# Tuning an antibody Fv against a PadR regulator domain

The target is a bacterial protein containing the N-terminal domain of a PadR transcription regulator. The site combines a helical surface with neighbouring strands and a loop, where exposed aromatic side chains lie among charged ones.

Target sequence: MELRGHLDLMLLSSLRQLGSAHGYAIIVALRDGSDGVFDLPEGTVYPALHRLERAGLVNSDWDTSGARRRRVYRLTTDGTAALAAKQREWHAFAHGMRALIAPTASEGLA

Starting Fv: VH: QITLKESGPTLVKPTQTLTLTCTFSGFSLDEGEVYLSWIRQPPGKALEWLALIFGSEYIANNPSLKSRLTVTKDTSKNQVVLTMTNMDPVDTATYYCARFDYDTGDDYWGQGTLVTVSS VL: DIQMTQSPSSLSTSVGDRVTITCRASQGIRNKLAWYQQKPGKAPKLLIYEASLLQSGVASRFSGSGSGTDFTFTISSLQPEDVATYFCQQYKKEPETFGQGTKLEIK

The two are predicted to dock like this:
């Protein structure tokens, strides 16, 4: 499974869990939540967040409370709906893969 | 320090293909939160967004010009190249490349290069 | 495409005067609007983004307001160095689009 086929699901899921977060917090959450499996660089995460925002799945605003301005991201209503759809697709895929790679069909019929 | 410079022909005949190069220094397009846009301005008219490239996989083109535009990058040379086919006198404009930081909002622009399309 | 309609197209006023320029989007863009200053022969310079946030290093006499479709740019007290053309830009949706500009001159 290539990472880019599921990058949107990972980012939308992280934002649902975090509520609102800046880009570095999302990177850390993905790394820590996957025990280091998803250690994504900024050069992968920020372009994807930009794409999701332009698609209307994510909104962002600048947080000016600190010494430097930082963009903060959150899901839109459409983003929440897209996340649910991607989760259903993932579960169907995972179910199919389990059935395929565990070839004992009699065990799967119980 | 961050710099950008547009280079290429200043005079192009109708139907020819325009190739412009943005050469930059002080940052990398493959690292972090920065992206590069191509923007043009016909004499006396509004700016027109042409395209942007962000990271390794995100490229967006103005739909009105989509079939004519190609944007590519060469990270070994710190260059982004704009190619525009089938040039017409209405494409006469100053062409800019600009760097934007998606996370902080900072912007840096090249000086621009005037391209005239004329017989 | 989201059309940006800017008004007025030109404005001539005196040093010290308050300047107001407006921009209207053909559909809602929330706060995803920027204001640029452009002097002849130069690239645009970003002054304001997110409709109302001042870019670093920009004088406090510049301000912006509005959300949705109607936006206002203000210079509280015009200075001689403010002679330029001013543009709005939406960046909510691709393609990003610009207003036609307001040419500002001093009487």
């Amino acid at each position: 499974m290539e990472l880019r086929g599921h990058l949107d699901l990972m980012l939308l899921s992280s934002l649902r869990q975090l509520g609102s977060a800046h880009g570095y917090a999302i990177i850390v959450a993905l790394r820590d939540g996957s025990d280091g499996v998803f250690d994504l660089p900024e050069g992968t995460v920020y372009p994807a967040l930009h794409r999701l925002e332009r698609a209307g799945l994510v909104n962002s605003d600048w947080d000016t409370s600190g010494a430097r301005r930082r963009r903060v991201y959150r899901l839109t209503t459409d983003g929440t709906a897209a996340l649910a759809a991607k989760q259903r697709e993932w579960h169907a895929f995972a179910h199919g893969m389990r059935a395929l790679i565990a070839p004992t069909a009699s065990e799967g019929l119980a | 320090q961050i710099t950008l410079k547009e280079s290429g022909p200043t005079l192009v005949k109708p139907t020819q293909t325009l190739t412009l190069t943005c050469t930059f220094s002080g940052f990398s397009l493959d690292e972090g939160e920065v992206y590069l846009s191509w923007i043009r301005q016909p004499p006396g008219k509004a700016l027109e967004w042409l395209a942007l490239i962000f990271g390794s996989e995100y490229i967006a083109n103005n739909p009105s010009l989509k079939s004519r535009l190609t944007v590519t990058k060469d990270t070994s040379k710190n260059q982004v190249v704009l190619t525009m086919t089938n040039m017409d006198p209405v494409d006469t404009a100053t062409y800019y490349c600009a760097r934007f930081d998606y996370d902080t909002g900072d912007d840096y622009w090249g000086q621009g290069t005037l391209v005239t399309v004329s017989s | 495409d989201i059309q940006m309609t800017q008004s007025p197209s030109s404005l001539s006023t005196s040093v010290g005067d308050r300047v107001t320029i407006t921009c209207r989007a053909s559909q809602g863009i929330r706060n995803k609007l920027a204001w640029y200053q452009q002097k002849p022969g130069k690239a645009p310079k970003l002054l304001i983004y997110e409709a109302s946030l001042l870019q670093s290093g920009v004088a406090s006499r510049f301000s912006g307001s509005g959300s949705g479709t109607d936006f206002t740019f203000t210079i509280s007290s015009l200075q001689p160095e403010d002679v330029a053309t001013y543009f709005c830009q939406q960046y909510k949706k691709e393609p990003e689009t610009f207003g036609q500009g307001t040419k500002l001159e001093i009487k």

Numbering runs sequentially along each chain and follows no antibody scheme. All structures and binding effects here are computed, not measured. Each mutant is compared with the parent sequence, meaning the best design up to that point.

## Heavy-chain F54->L

Predicted binding is stronger. In CDR-H2, the phenylalanine lies against target Y46, P47 and H50, and leucine keeps the latter two. Nearby, heavy-chain E33 leaves an unfavorable approach to target E42 and hydrogen-bonds to target Y73, while the heavy-chain G32 backbone bonds to target E42. The benefit may come from this CDR-H1 adjustment more than from leucine itself. The mutation is carried forward.

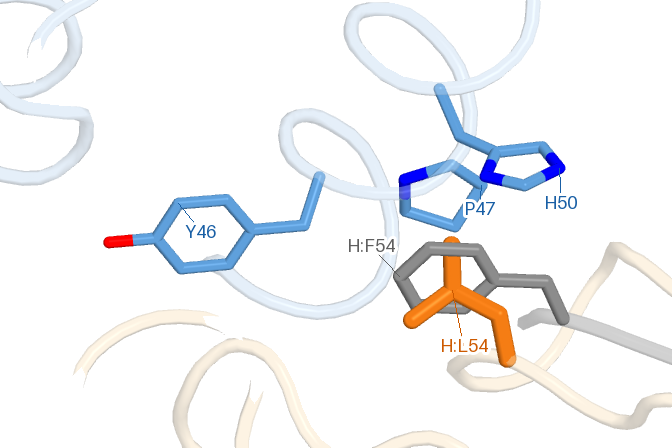
Heavy-chain F54->L, with the old side chain gray, the new one orange, and target Y46, P47 and H50 blue. In every panel, a dashed line is a polar contact in that particular model; the discussion ignores those that don't recur across predictions.

## Light-chain K92->W

This mutant ranks lower. The CDR-L3 position keeps its backbone hydrogen bond to target R54, and the indole adds packing against target E53. However, light-chain R30 loses its salt bridge to target D61, which may cost more than the packing returns. Lysine stays.

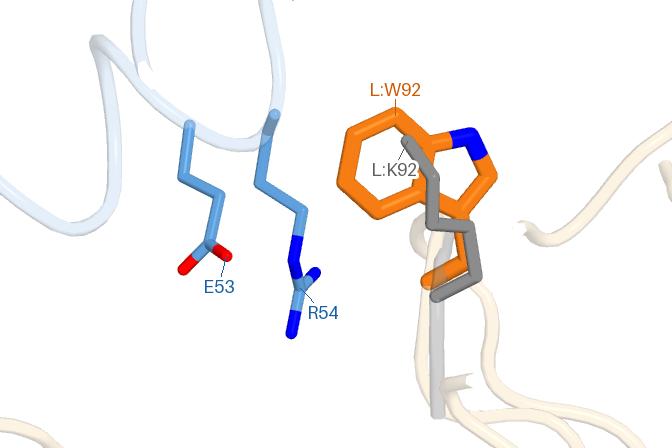
Light-chain K92->W beside target E53 and R54.

## Heavy-chain D107->S

Predicted binding is essentially unchanged. Neither side chain at this CDR-H3 position makes a lasting contact with the target, so removing the charge probably matters little there. The parent sequence is kept.

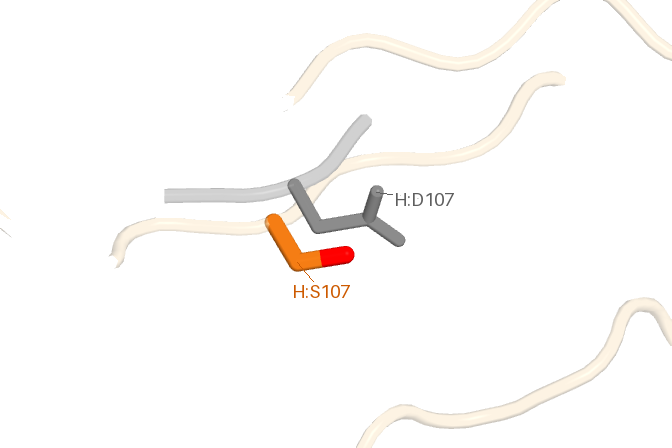
Heavy-chain D107->S, with no target residue near enough to show.

## Light-chain L53->F

The modelled interface improves. Leucine in CDR-L2 rests against target W62, whereas phenylalanine also reaches target T64. A broad, flat ring plausibly covers the tryptophan and the adjoining loop more fully. This mutation joins heavy-chain F54->L in the parent sequence.

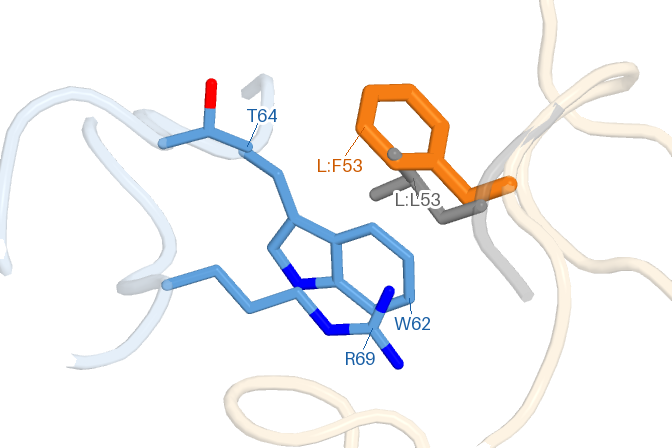
Light-chain L53->F with target W62, T64 and R69.

## Heavy-chain Y102->D

The predicted effect is strongly negative. This CDR-H3 tyrosine hydrogen-bonds to target E53 and S60 and lies against target E53 and R71. Aspartate forms a salt bridge with that arginine but gives up the tyrosine's hydrogen bonds, and the CDR-H1 bonds to target E42 and Y73 disappear too. A short acid probably cannot span this patch and is a poor partner for target E53. Tyrosine is retained.

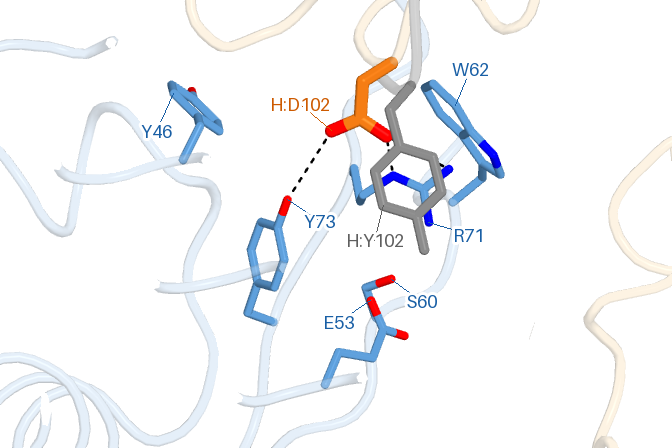
Heavy-chain Y102->D among target residues including E53, S60, R71 and Y73.

## Heavy-chain L54->F + light-chain F53->L + light-chain K92->R

Predicted binding is much weaker. Heavy-chain F54 regains target Y46, but the CDR-H1 bonds to target E42 and Y73 are lost. Light-chain L53 only grazes target W62 and T64, while light-chain R92 adds a hydrogen bond to target N59. The lost bonds and thinner packing could both contribute, though the drop cannot be assigned to one mutation. None is kept.

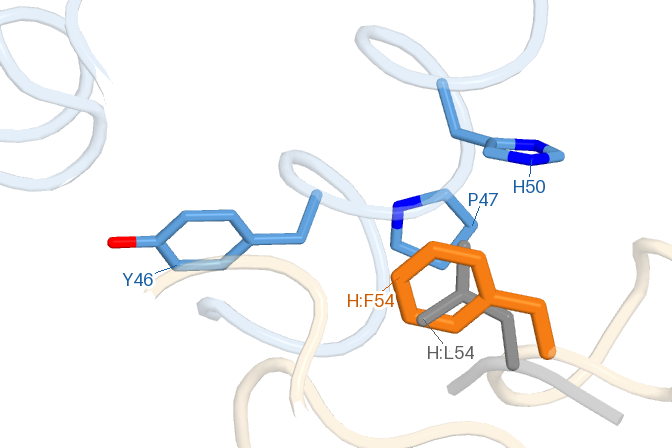
Heavy-chain L54->F with target Y46, P47 and H50.

## Heavy-chain D30->Y + heavy-chain Y102->Q + light-chain F53->H

The modelled interface deteriorates sharply. Heavy-chain position 30, in CDR-H1, loses its backbone bond to target G43. Heavy-chain Q102 holds on to target R71 and bonds to target Y73, but no longer engages target E53 or S60. Light-chain H53 fails to maintain the packing against target W62 and T64. With three loops losing contacts together, their shares are unclear, and the parent sequence stands.

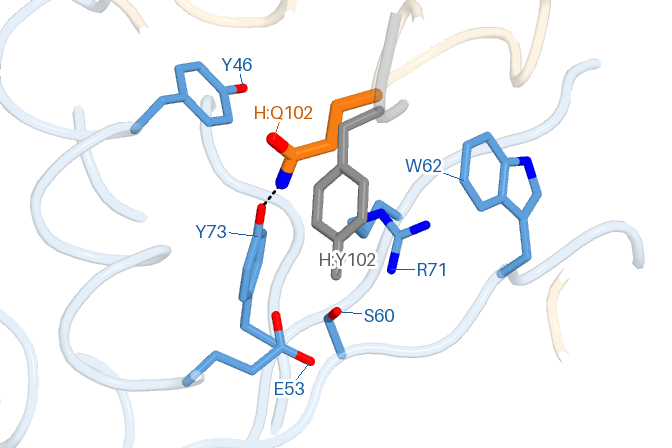
Heavy-chain Y102->Q near target E53, S60, R71 and Y73.

## Heavy-chain L54->F + light-chain Y49->M + light-chain E94->D

This combination ranks higher. Heavy-chain F54 again covers target Y46 alongside P47 and H50, and this time the CDR-H1 bonds survive. In the framework, light-chain M49 takes over the tyrosine's contact with target W62. In CDR-L3, light-chain D94 keeps the salt bridge to target R54 but drops a hydrogen bond to target H50.

Around them, light-chain E96 gains packing against target R54, and heavy-chain L52 replaces heavy-chain Y35 against target H50. The flexible methionine and shorter acid may let the Fv settle more closely, but neither is tested alone. All three mutations enter the parent sequence.

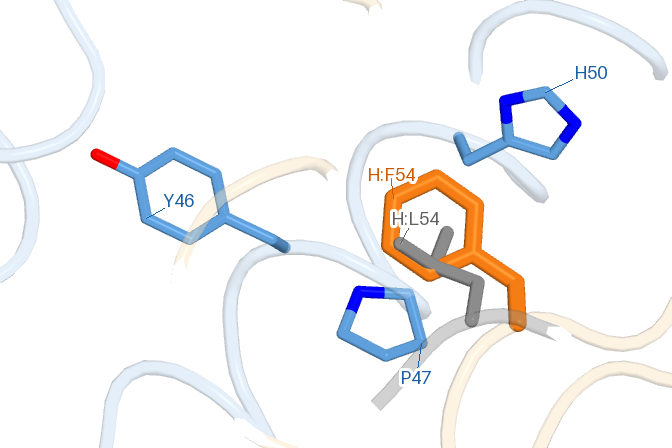
Heavy-chain L54->F facing target Y46, P47 and H50.

## Heavy-chain E31->T + heavy-chain Y102->K + heavy-chain D103->G

The ranking hardly moves. Heavy-chain K102 loses the bond to target S60, but forms a salt bridge with target E53, bonds to target H50 and still lies along target R71. Its long, positive side chain may therefore stand in for tyrosine, at least in this combination. Heavy-chain G103 keeps the backbone bond to target W62 while losing the aspartate's bond to the target R71 backbone. Heavy-chain position 31 stays at the fringe, near target E42. The set is not adopted.

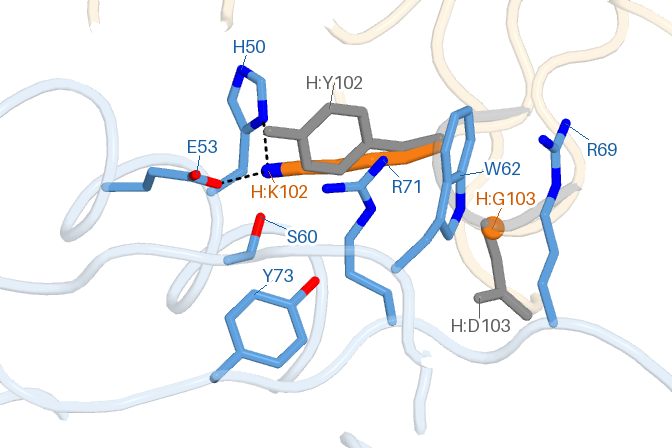
Heavy-chain Y102->K + D103->G with target H50, E53, S60, W62 and R71.

## Light-chain F53->E

The predicted effect is neutral. Glutamate still leans on target W62 but loses target T64. Light-chain L54 and Q55 gain hydrogen bonds to target R69, while light-chain K32 loses its salt bridge to target D61. These and other shifts seem to cancel, suggesting that polar contacts can compensate for the ring. Phenylalanine stays.

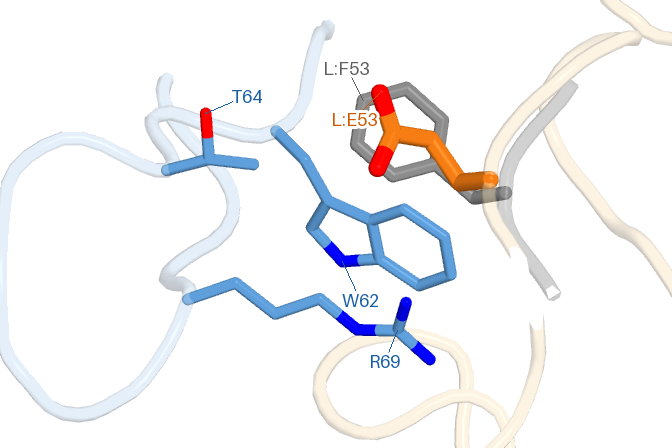
Light-chain F53->E beside target W62, T64 and R69.

## Heavy-chain F54->L + light-chain E50->K + light-chain K92->Y

Predicted binding is greatly reduced. The Fv can no longer be placed reliably on the target, so there are no new contacts to read. In the parent sequence, heavy-chain F54 covers the helical patch, light-chain K92 is peripheral, and light-chain E50 in CDR-L2 forms a salt bridge with target R71. Putting lysine opposite that arginine is a plausible cause, although this mutant alone cannot establish it. The set is discarded.

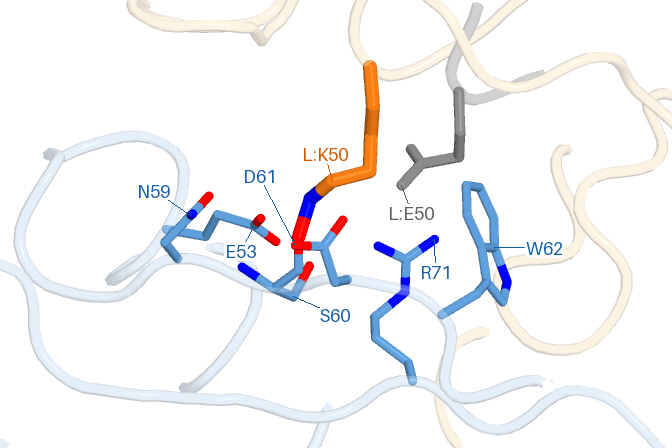
Light-chain E50->K with target residues including D61, W62 and R71.

## Heavy-chain F54->L

In this background, the mutant ranks level with the parent sequence. Leucine again gives up target Y46 and keeps target P47 and H50. The CDR-H1 bonds that accompanied its earlier gain are already present, which may leave it nothing to add. Phenylalanine remains.

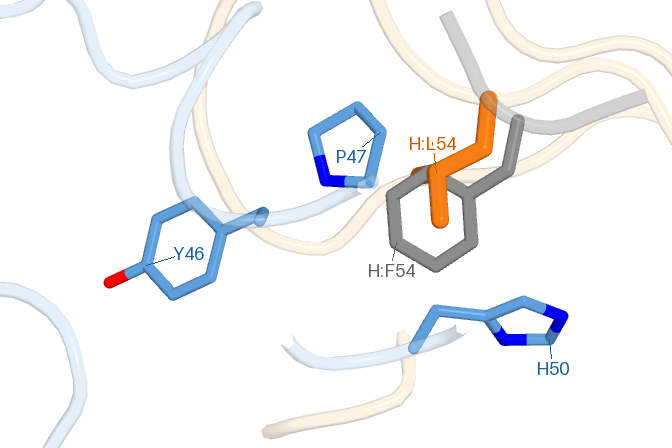
Heavy-chain F54->L next to target Y46, P47 and H50.

## Heavy-chain E31->T

No clear change in predicted binding follows. The CDR-H1 glutamate only skims target E42, and threonine makes no persistent contact. Any repulsion between the two acids is presumably too weak for its removal to help. The mutation is left out.

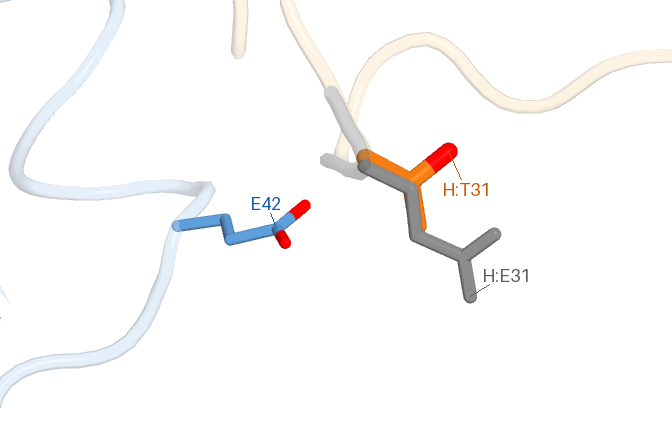
Heavy-chain E31->T near target E42.

## Heavy-chain F54->T

The modelled interface holds about steady. Threonine touches only target P47, giving up target Y46 and H50, but heavy-chain Y35 now packs against that histidine. This compensation may explain why a small polar residue is tolerated. The parent sequence is unchanged.

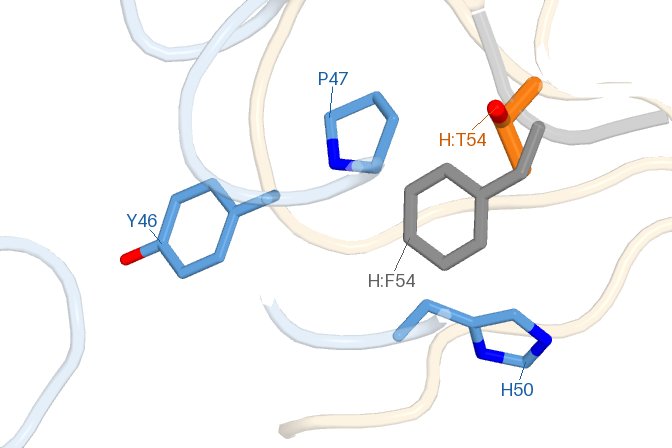
Heavy-chain F54->T with target Y46, P47 and H50.

## Light-chain E50->L

This mutant ranks far lower, and no reliable binding arrangement emerges. Glutamate lies against target W62 and pairs with target R71, despite sitting near the acidic target D61. Leucine could offer packing but no charge, so the salt bridge appears to be an anchor. That also fits the collapse of the combination containing light-chain E50->K. Glutamate is kept.

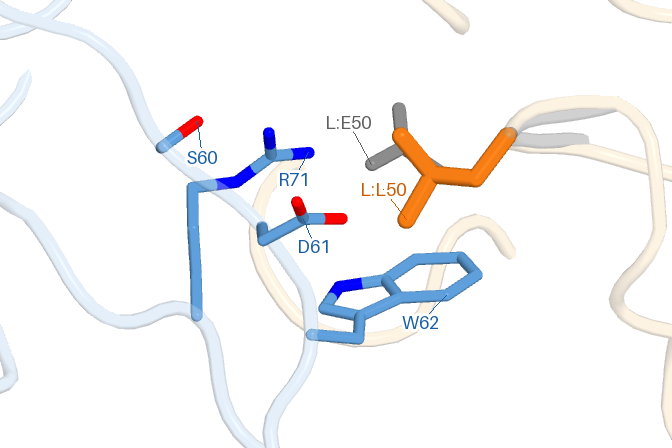
Light-chain E50->L among target S60, D61, W62 and R71.

## Light-chain L54->S

Predicted binding stays about the same. Both leucine and serine at this CDR-L2 position merely brush target R69, so the hydrophobic side chain seems to contribute little. The mutation is not carried forward.

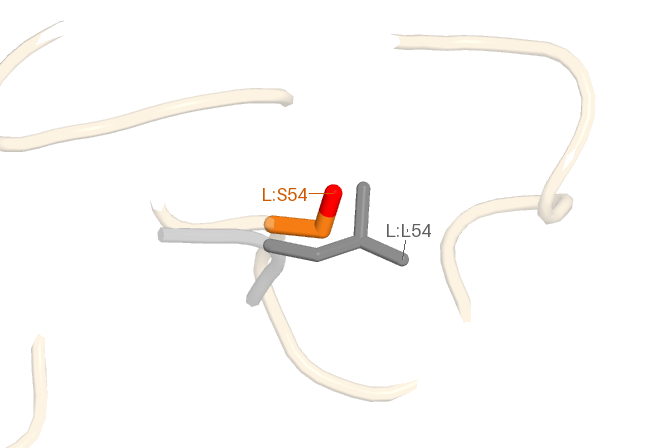
Light-chain L54->S, with no target residue close enough to draw.

## Light-chain K92->Y

The predicted effect is negligible. Lysine makes glancing contact with target E53, R54 and N59, and tyrosine only with target R54. An aromatic ring is thus tolerated, and the penalty for tryptophan may reflect its greater bulk. Lysine remains.

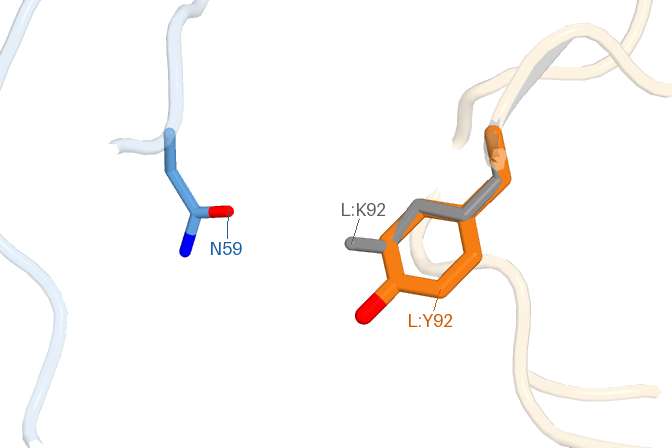
Light-chain K92->Y beside target N59.

## The final design and what the target wants

The best design carries light-chain Y49->M + L53->F + E94->D, with the heavy chain back at its starting sequence. It ranks far higher than the starting Fv, and its interface is predicted with confidence.

Final Fv: VH: QITLKESGPTLVKPTQTLTLTCTFSGFSLDEGEVYLSWIRQPPGKALEWLALIFGSEYIANNPSLKSRLTVTKDTSKNQVVLTMTNMDPVDTATYYCARFDYDTGDDYWGQGTLVTVSS VL: DIQMTQSPSSLSTSVGDRVTITCRASQGIRNKLAWYQQKPGKAPKLLIMEASFLQSGVASRFSGSGSGTDFTFTISSLQPEDVATYFCQQYKKDPETFGQGTKLEIK

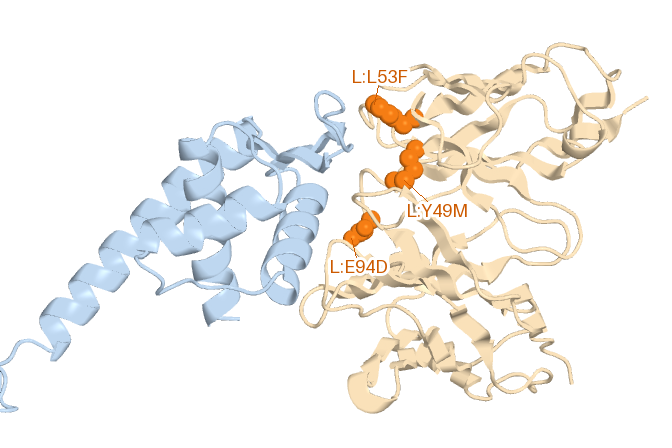
The final complex, with the target pale blue, the binder pale orange, and side chains that differ from the start as orange spheres.

The predictions most clearly favor an acid at light-chain position 50, facing target R71, and a long side chain at heavy-chain position 102 that engages target E53 while lying along R71. Tyrosine serves there, and lysine is tolerated in one combination.

Around target W62, they favor phenylalanine over leucine at light-chain position 53, although glutamate does about as well. Light-chain M49 adds hydrophobic cover, and light-chain D94 and E96 pair with target R54, but the methionine and aspartate are supported only as part of a set. Light-chain R30 and K32 supply positive charge to target D61. On the helical side, heavy-chain position 54 accepts phenylalanine, leucine or threonine, and higher-ranking designs keep the CDR-H1 bonds to target E42 and Y73.

The predictions argue against removing the charge of light-chain E50, placing a short acid at heavy-chain position 102, or putting tryptophan at light-chain position 92. The changes tried at heavy-chain positions 31 and 107 and light-chain position 54, which have little or no contact with the target, bring no predicted gain.